# Substitutions in a minibinder against a MarR family regulator

The target is a MarR family winged helix-turn-helix transcriptional regulator from Sphingomonas.

Target sequence: MTDLNEIVDELRDFYLRAHRAIDRAMKMDGVSLARAKLLKFIAAEGSARSADIGTAFGFSPRTVTEAIDALERDGLVQRTPDPTDRRAKRLSITPAGEAALAASEPARQKFVTNVFGILSEQEQQALFKALRKMNDRLEEIDAD

Starting binder: SRERLAELMEAFAEVPEDYSDELQEAYEDFAEAIIEDLENGNLEGATDEDREAFGELLEAAMAESSELARMANRIYDAYHDVLEEEAEQ

Computed backbone of the complex, before any changes:
């Protein structure tokens, strides 16, 4: 019988190592994992507000400003006036940002295929089902 | 404020050592920069070095977990609280 603590330790180790490996691979061809997360959010919104980024990532306005300033400095996002609020700016991904995000995607996908692809289809389905079940339980706990 | 900042930095440093070398180095660089500025009485605001070091810490933390990124954010805000409060004195 597998110890639940051993399962927790294995999941943490896999998660941390996987994220490090993905980040290193993506940086070589495009943007880091962190930048990809921000760019994907901004692109999905089409035109994002700084407050939306703060809510999504749990960042203060100061931290959002620092993160966005870095992306804008590198030409990956741009600020434009908010048509509904003269004092606000909207954030959108630039063509250079889209290209950089796209350049990192093959490396991310190669990692996913190389690591998850060692599992049989049956093992992949079992893993997904178990993870979904646990995530549903976590949602119930958060609602309390 | 200095007590709050120290508590948050200690909590970050006590996270288990299965983090990447990149994250650990980024945290050490950031911690060193802000501690040095506070010890030297440099209270006029975060320096360009502080901002660059925070950017690297935030990027490394975001790559590893949302929780670490939020901890880094709280440290940075607490640092600015110290700067603002002590500059008034």
């Amino acid at each position: 019988m597998t110890d639940l603590n051993e399962i927790v330790d294995e999941l943490r180790d896999f998660y941390l190592r996987a994220h490090r490996a993905i980040d290193r691979a993506m940086k070589m061809d495009g943007v880091s994992l962190a930048r990809a997360k921000l760019l994907k959010f901004i692109a999905a919104e089409g035109s994002a507000r700084s407050a939306d980024i703060g809510t999504a990532f749990g960042f203060s306005p100061r931290t959002v400003t620092e993160a966005i300033d870095a992306l804008e400095r590198d030409g990956l996002v741009q600020r434009t006036p908010d048509p509904t609020d003269r004092r606000a700016k909207r954030l959108s991904i630039t063509p250079a940002g889209e290209a950089a995000l796209a350049a990192s995607e093959p490396a991310r996908q190669k990692f996913v295929t190389n690591v998850f692809g060692i599992l049989s289809e049956q093992e992949q389905q079992a893993l997904f089902k178990a993870l979904r079940k646990m995530n549903d339980r976590l949602e119930e706990i958060d609602a309390d | 404020s200095r007590e709050r900042l120290a508590e948050l930095m200690e909590a970050f440093a006590e996270v288990p050592e299965d983090y990447s070398d990149e994250l650990q180095e980024a945290y050490e660089d950031f911690a060193e920069a802000i501690i040095e500025d506070l010890e030297n009485g440099n209270l006029e605001g975060a320096t360009d070095e502080d901002r660059e070091a925070f950017g690297e810490l935030l990027e490394a933390a975001m790559a590893e977990s949302s929780e670490l990124a939020r901890m880094a954010n709280r440290i940075y805000d607490a640092y600015h609280d110290v700067l603002e409060e002590e500059a008034e004195q």

Every structure and effect on binding here is a computational prediction, not a measurement.

## S20W/M62I

What do S20W/M62I do to the starting binder? Predicted affinity is much lower, and the mutant has no reliable pose. The binder's Met62, on helix 3, originally nestles among target Ala34, Leu38, Phe57 and Phe59, while its loop residue Ser20 lies against target Arg20. Branched isoleucine may fit poorly, or tryptophan may be too bulky.

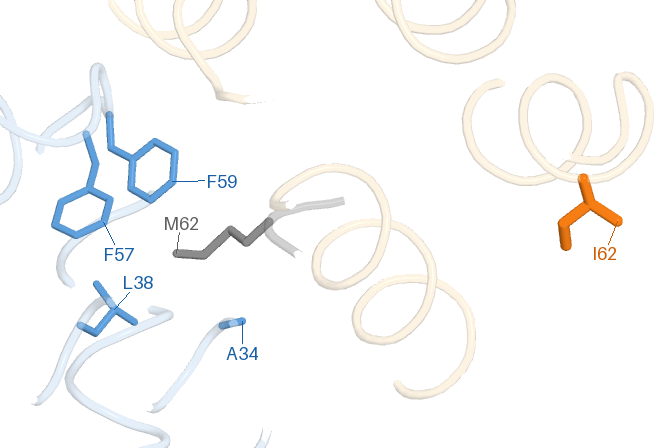
M62I overlaid on the earlier pose, old side chain gray and new orange, with target Ala34, Leu38, Phe57 and Phe59 blue. In every panel, a dashed line is a polar contact in that particular model; the text goes by what most predictions agree on, which may be fewer bonds.

## R51N/A69M/D77K

How does R51N/A69M/D77K compare? It is predicted to destabilize the complex severely, leaving no dependable pose. Baseline Arg51 and Asp77 form salt bridges with target Glu66 and Arg62, respectively, and Ala69 touches target Phe59. Charge removal, charge reversal and crowding are all plausible causes.

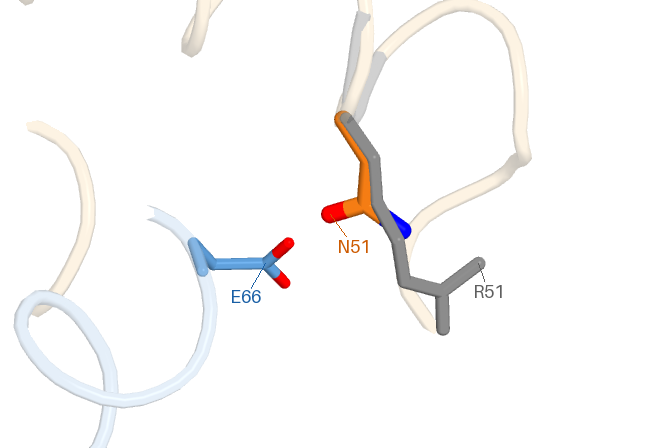
R51N overlaid on the earlier pose, with target Glu66.

## S66P/H80G

What follows from S66P/H80G in helix 4? Predicted affinity increases, and this mutant becomes the baseline. Pro66 grazes target Tyr15, where serine had no steady contact. Gly80 largely gives up histidine's packing on target Arg62, but binder Asp81 gains a salt bridge to that arginine. Removing the ring may let Arg62 settle among acids, though neither substitution is tested alone.

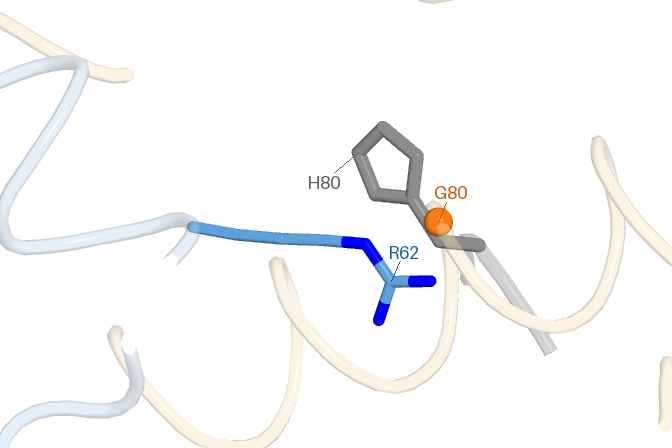
H80G beside target Arg62.

## F54T/L58M

What happens with F54T/L58M in helix 3? Predicted affinity decreases sharply, and no convincing pose remains. Baseline Phe54 rests on target Thr63 and Glu66, and Leu58 on target Phe59 and Thr63. Small, polar threonine and flexible methionine probably cover this surface less well.

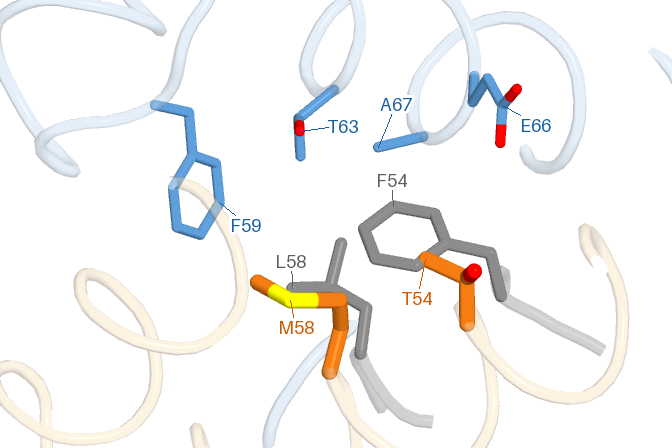
F54T/L58M with target Phe59, Thr63, Glu66 and Ala67.

## A63T/N73Y

How does A63T/N73Y fare? Predicted affinity is far lower, with placement uncertain. Baseline Asn73 hydrogen-bonds to target Ser60, Thr63 and the Gly58 backbone, a close polar fit that tyrosine probably cannot reproduce. Threonine could also crowd target Asp23, which binder Ala63 touches.

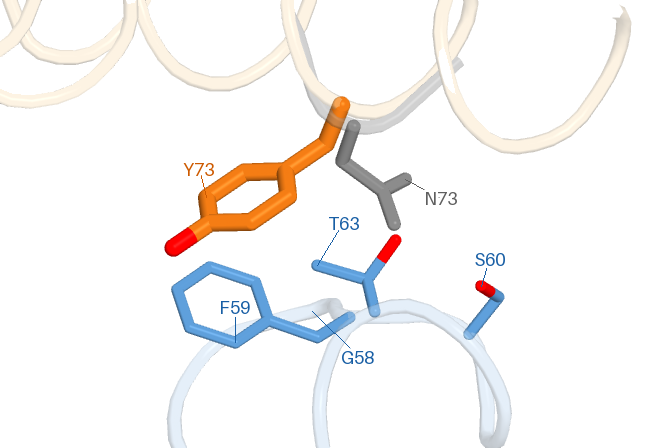
N73Y with target Gly58, Phe59, Ser60 and Thr63.

## S20W/Y76W

What is the effect of S20W/Y76W? The pair is predicted to destabilize the complex greatly, and no trustworthy pose emerges. Baseline Ser20 and Tyr76 lie against target Arg20 and Arg62, respectively. Tryptophan can stack on arginine but needs room, which either site may lack.

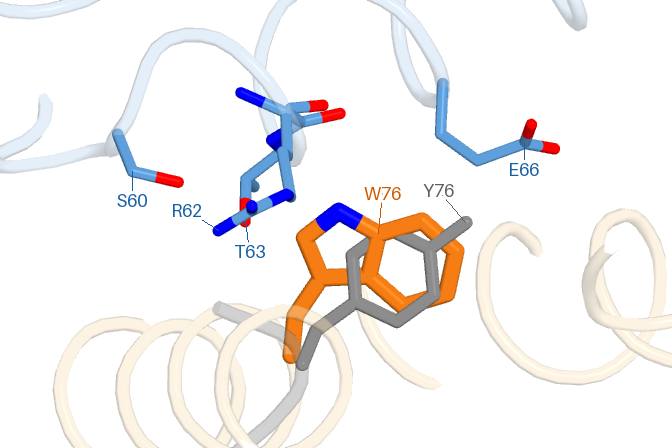
Y76W overlaid on the earlier pose, with target Ser60, Arg62, Thr63 and Glu66.

## E22R/R51L

Where does E22R/R51L leave the binder? Predicted affinity decreases steeply, and the pose shifts. Reversing the charge of Glu22, on helix 2, removes its salt bridge to target Arg24. Leu51 still touches target Glu66 and avoids the like charge of target Arg73, but offers this partly acidic site no positive charge.

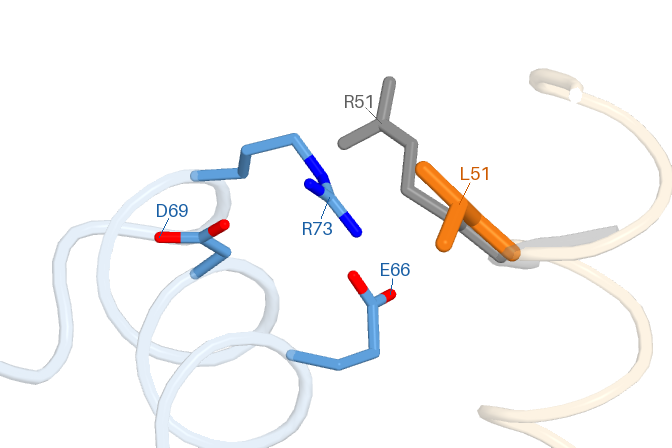
R51L with target Glu66, Asp69 and Arg73.

## N73S/G80V

What comes of N73S/G80V? Predicted affinity is about the same, and the baseline stays. Ser73 loses the bond to target Gly58 but keeps those to Ser60 and Thr63, suggesting that a small polar side chain suffices. Val80 adds packing on target Arg62 without evident net benefit.

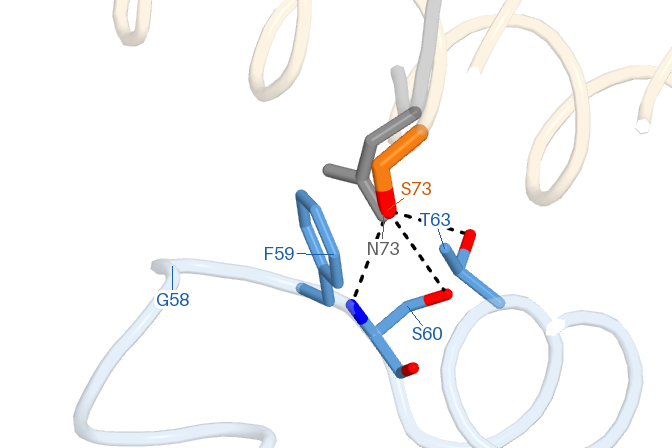
N73S with target Gly58, Phe59, Ser60 and Thr63.

## R51E/L58E

How does the complex respond to R51E/L58E? Predicted affinity is much lower, without a credible pose. One new acid replaces Arg51 beside target Glu66, inviting repulsion. The other replaces Leu58 against target Phe59, where burying a charge is probably costly.

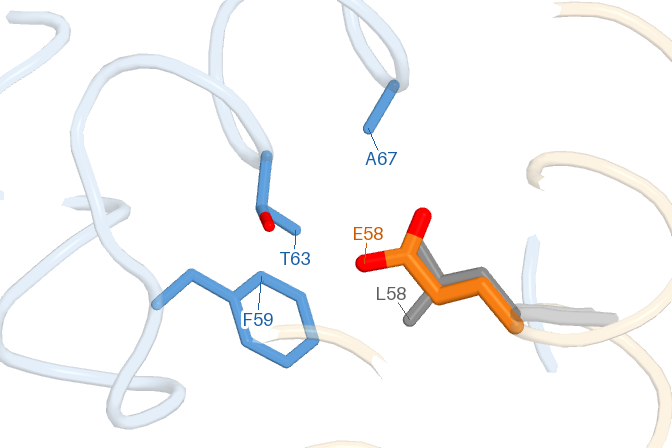
L58E overlaid on the earlier pose, with target Phe59, Thr63 and Ala67.

## R51A/L58M/E84D

What does R51A/L58M/E84D do? Predicted affinity decreases greatly. Ala51 scarcely reaches target Glu66, and Met58 keeps target Phe59 but loses Thr63. Binder Met62 also leaves target Leu38. Since Asp84 preserves the salt bridge to target Arg62, looser packing along helix 3 seems the likelier cause.

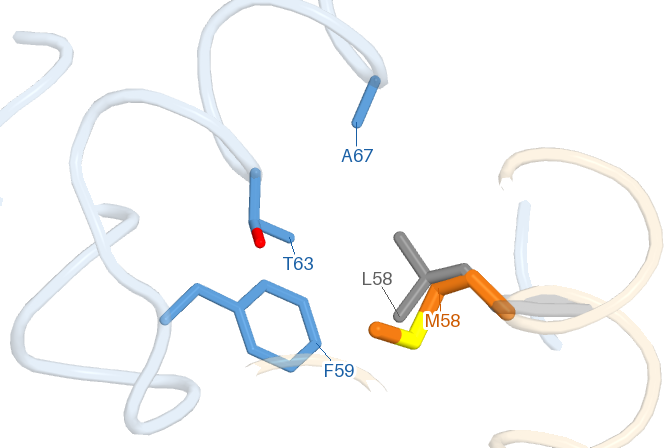
L58M with target Phe59, Thr63 and Ala67.

## P16Q/Y76F

How does P16Q/Y76F compare? Predicted affinity is essentially unchanged, so neither substitution is kept. Binder position 16 has no steady target contact either way. Phe76 lies on target Arg62 as tyrosine does, suggesting the hydroxyl is dispensable.

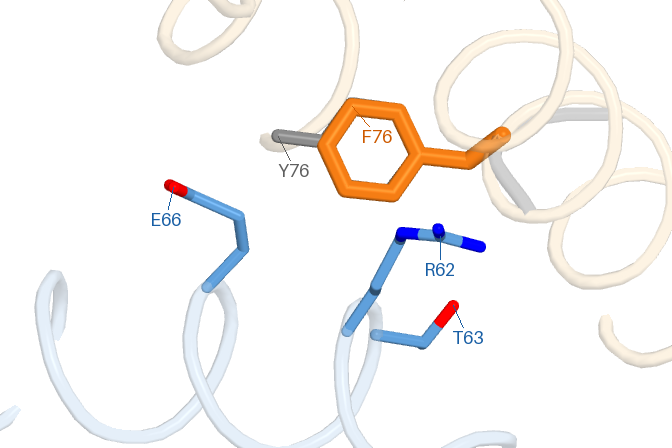
Y76F with target Arg62, Thr63 and Glu66.

## L58A/E59D/M62I

What follows from L58A/E59D/M62I? The mutant is predicted to destabilize the complex severely and has no settled pose. Baseline Leu58 and Met62 both contact target Phe59, while Glu59 forms a salt bridge with target Arg35. All three replacements have less reach, which may leave gaps.

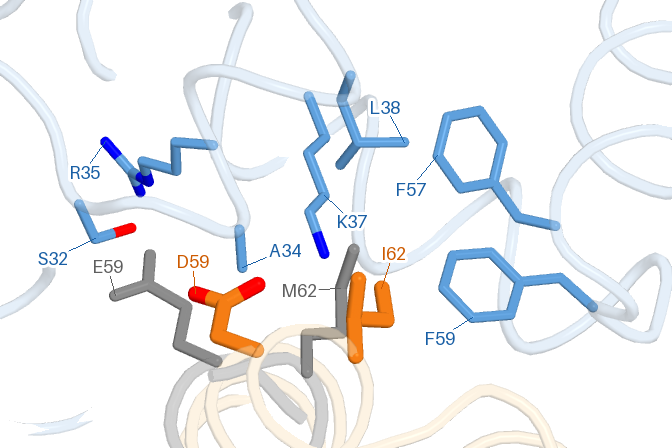
E59D/M62I with target residues including Ala34, Arg35, Leu38, Phe57 and Phe59.

## E22M/R51L/L58Y

What happens with E22M/R51L/L58Y? Predicted affinity is far lower, and the pose is unresolved. The binder loses the charges that face target Arg24 and Glu66, and tyrosine may overfill Leu58's place against target Phe59 and Thr63. These effects cannot be separated.

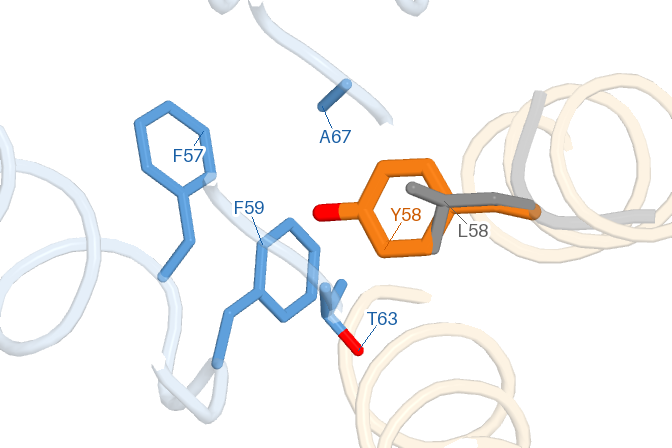
L58Y overlaid on the earlier pose, with target Phe57, Phe59, Thr63 and Ala67.

## S20Q/E32I/E64Y

How does S20Q/E32I/E64Y fare? Predicted affinity decreases sharply, and the binder shifts. Baseline Ser20 touches target Arg20, and Glu64 forms a salt bridge with it. Neither replacement holds any steady target contact, so larger residues may fit poorly here. Binder position 32 lacks steady contact throughout.

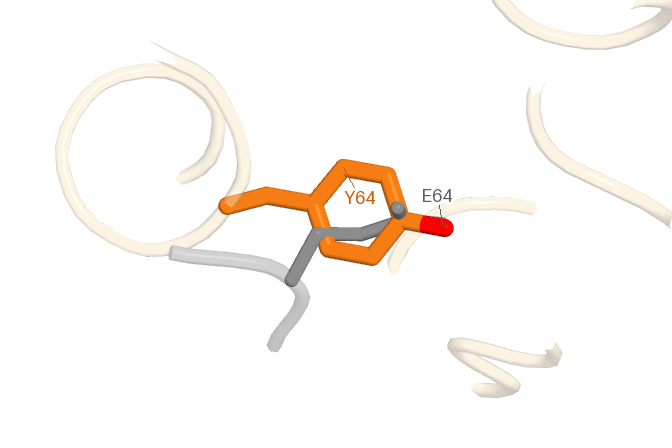
E64Y with the old binder overlaid on the new pose and no target residue near enough to draw.

## D18E/E22D/L58I

What is the effect of D18E/E22D/L58I? Predicted affinity is lower. Glu18 keeps the salt bridge to target Arg12, and Ile58 still meets target Phe59 and Thr63. The shorter Asp22, however, loses target Arg24 and only brushes Lys27, suggesting that length matters as well as charge.

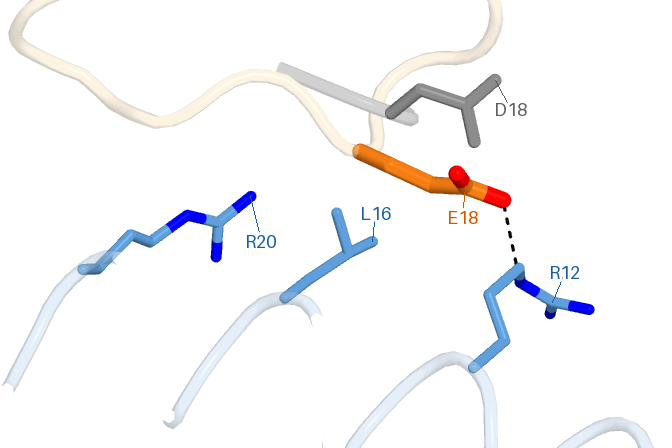
D18E with target Arg12, Leu16 and Arg20.

## E22M/A63S/E84I

What comes of E22M/A63S/E84I? Predicted affinity decreases. Ser63 gains hydrogen bonds to target Asp23 and the Ala34 backbone. These apparently cannot offset the lost salt bridges from binder positions 22, 84 and 59 to target Arg24, Arg62 and Arg35, respectively.

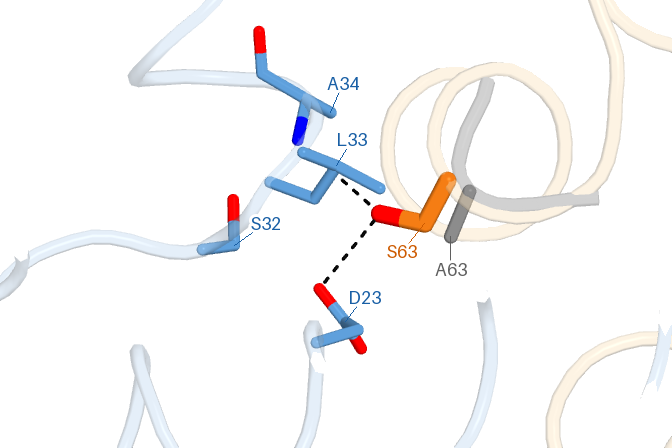
A63S with target Asp23, Ser32, Leu33 and Ala34.

## E44D/G55V/E64N

What does E44D/G55V/E64N do? Predicted affinity is higher, making this mutant the baseline. Val55 packs against target Glu66 and Ala70, where glycine had no steady contact. Asn64 gives up the salt bridge to target Arg20 and only grazes it, while binder position 44 remains without steady contact. The added packing is the likeliest explanation, though no mutant isolates it.

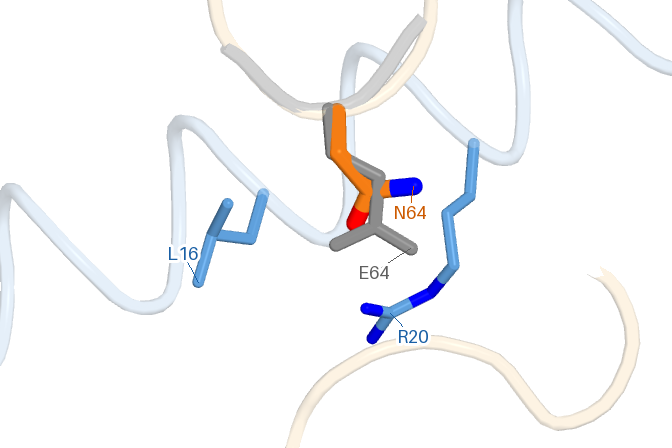
E64N with target Leu16 and Arg20.

## The resulting design

The best design carries E44D/G55V/E64N/S66P/H80G. Its predicted affinity is higher than the starting binder's, and its interface is modelled with confidence.

Final binder: SRERLAELMEAFAEVPEDYSDELQEAYEDFAEAIIEDLENGNLDGATDEDREAFVELLEAAMANSPELARMANRIYDAYGDVLEEEAEQ

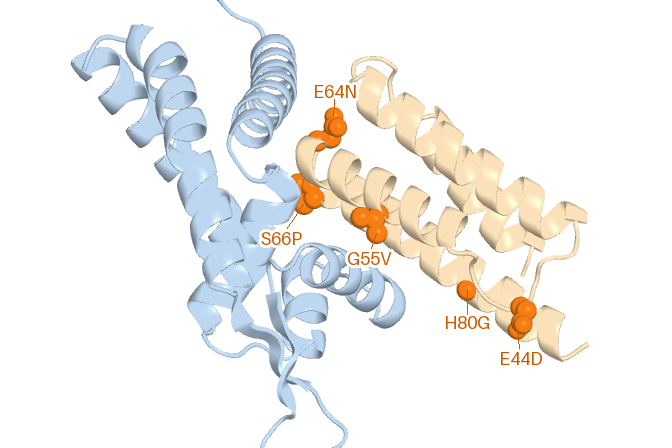
The final complex, target pale blue and binder pale orange, with side chains that differ from the start as orange spheres.

## What this target wants

The predictions favor a hydrophobic face on binder helix 3: Phe54, Leu58 and Met62 covering target Thr63, Phe59 and Leu38, with Val55 extending toward target Ala70. On helix 4, they favor a small hydrogen-bonding residue at 73, asparagine or serine, and tyrosine or phenylalanine at 76.

Around this core, they favor complementary charges. Binder Asp77, Asp81 and Glu84 surround target Arg62, while binder Asp18, Glu22 and Glu59 pair with target Arg12, Arg24 and Arg35, respectively. Binder Arg51 meets target Glu66 and Asp69.

They disfavor bulky residues at binder positions 20 and 73, replacing Arg51, Leu58 or Met62, and shortening, neutralizing or reversing Glu22. Because every mutant combines substitutions, these preferences remain inferences.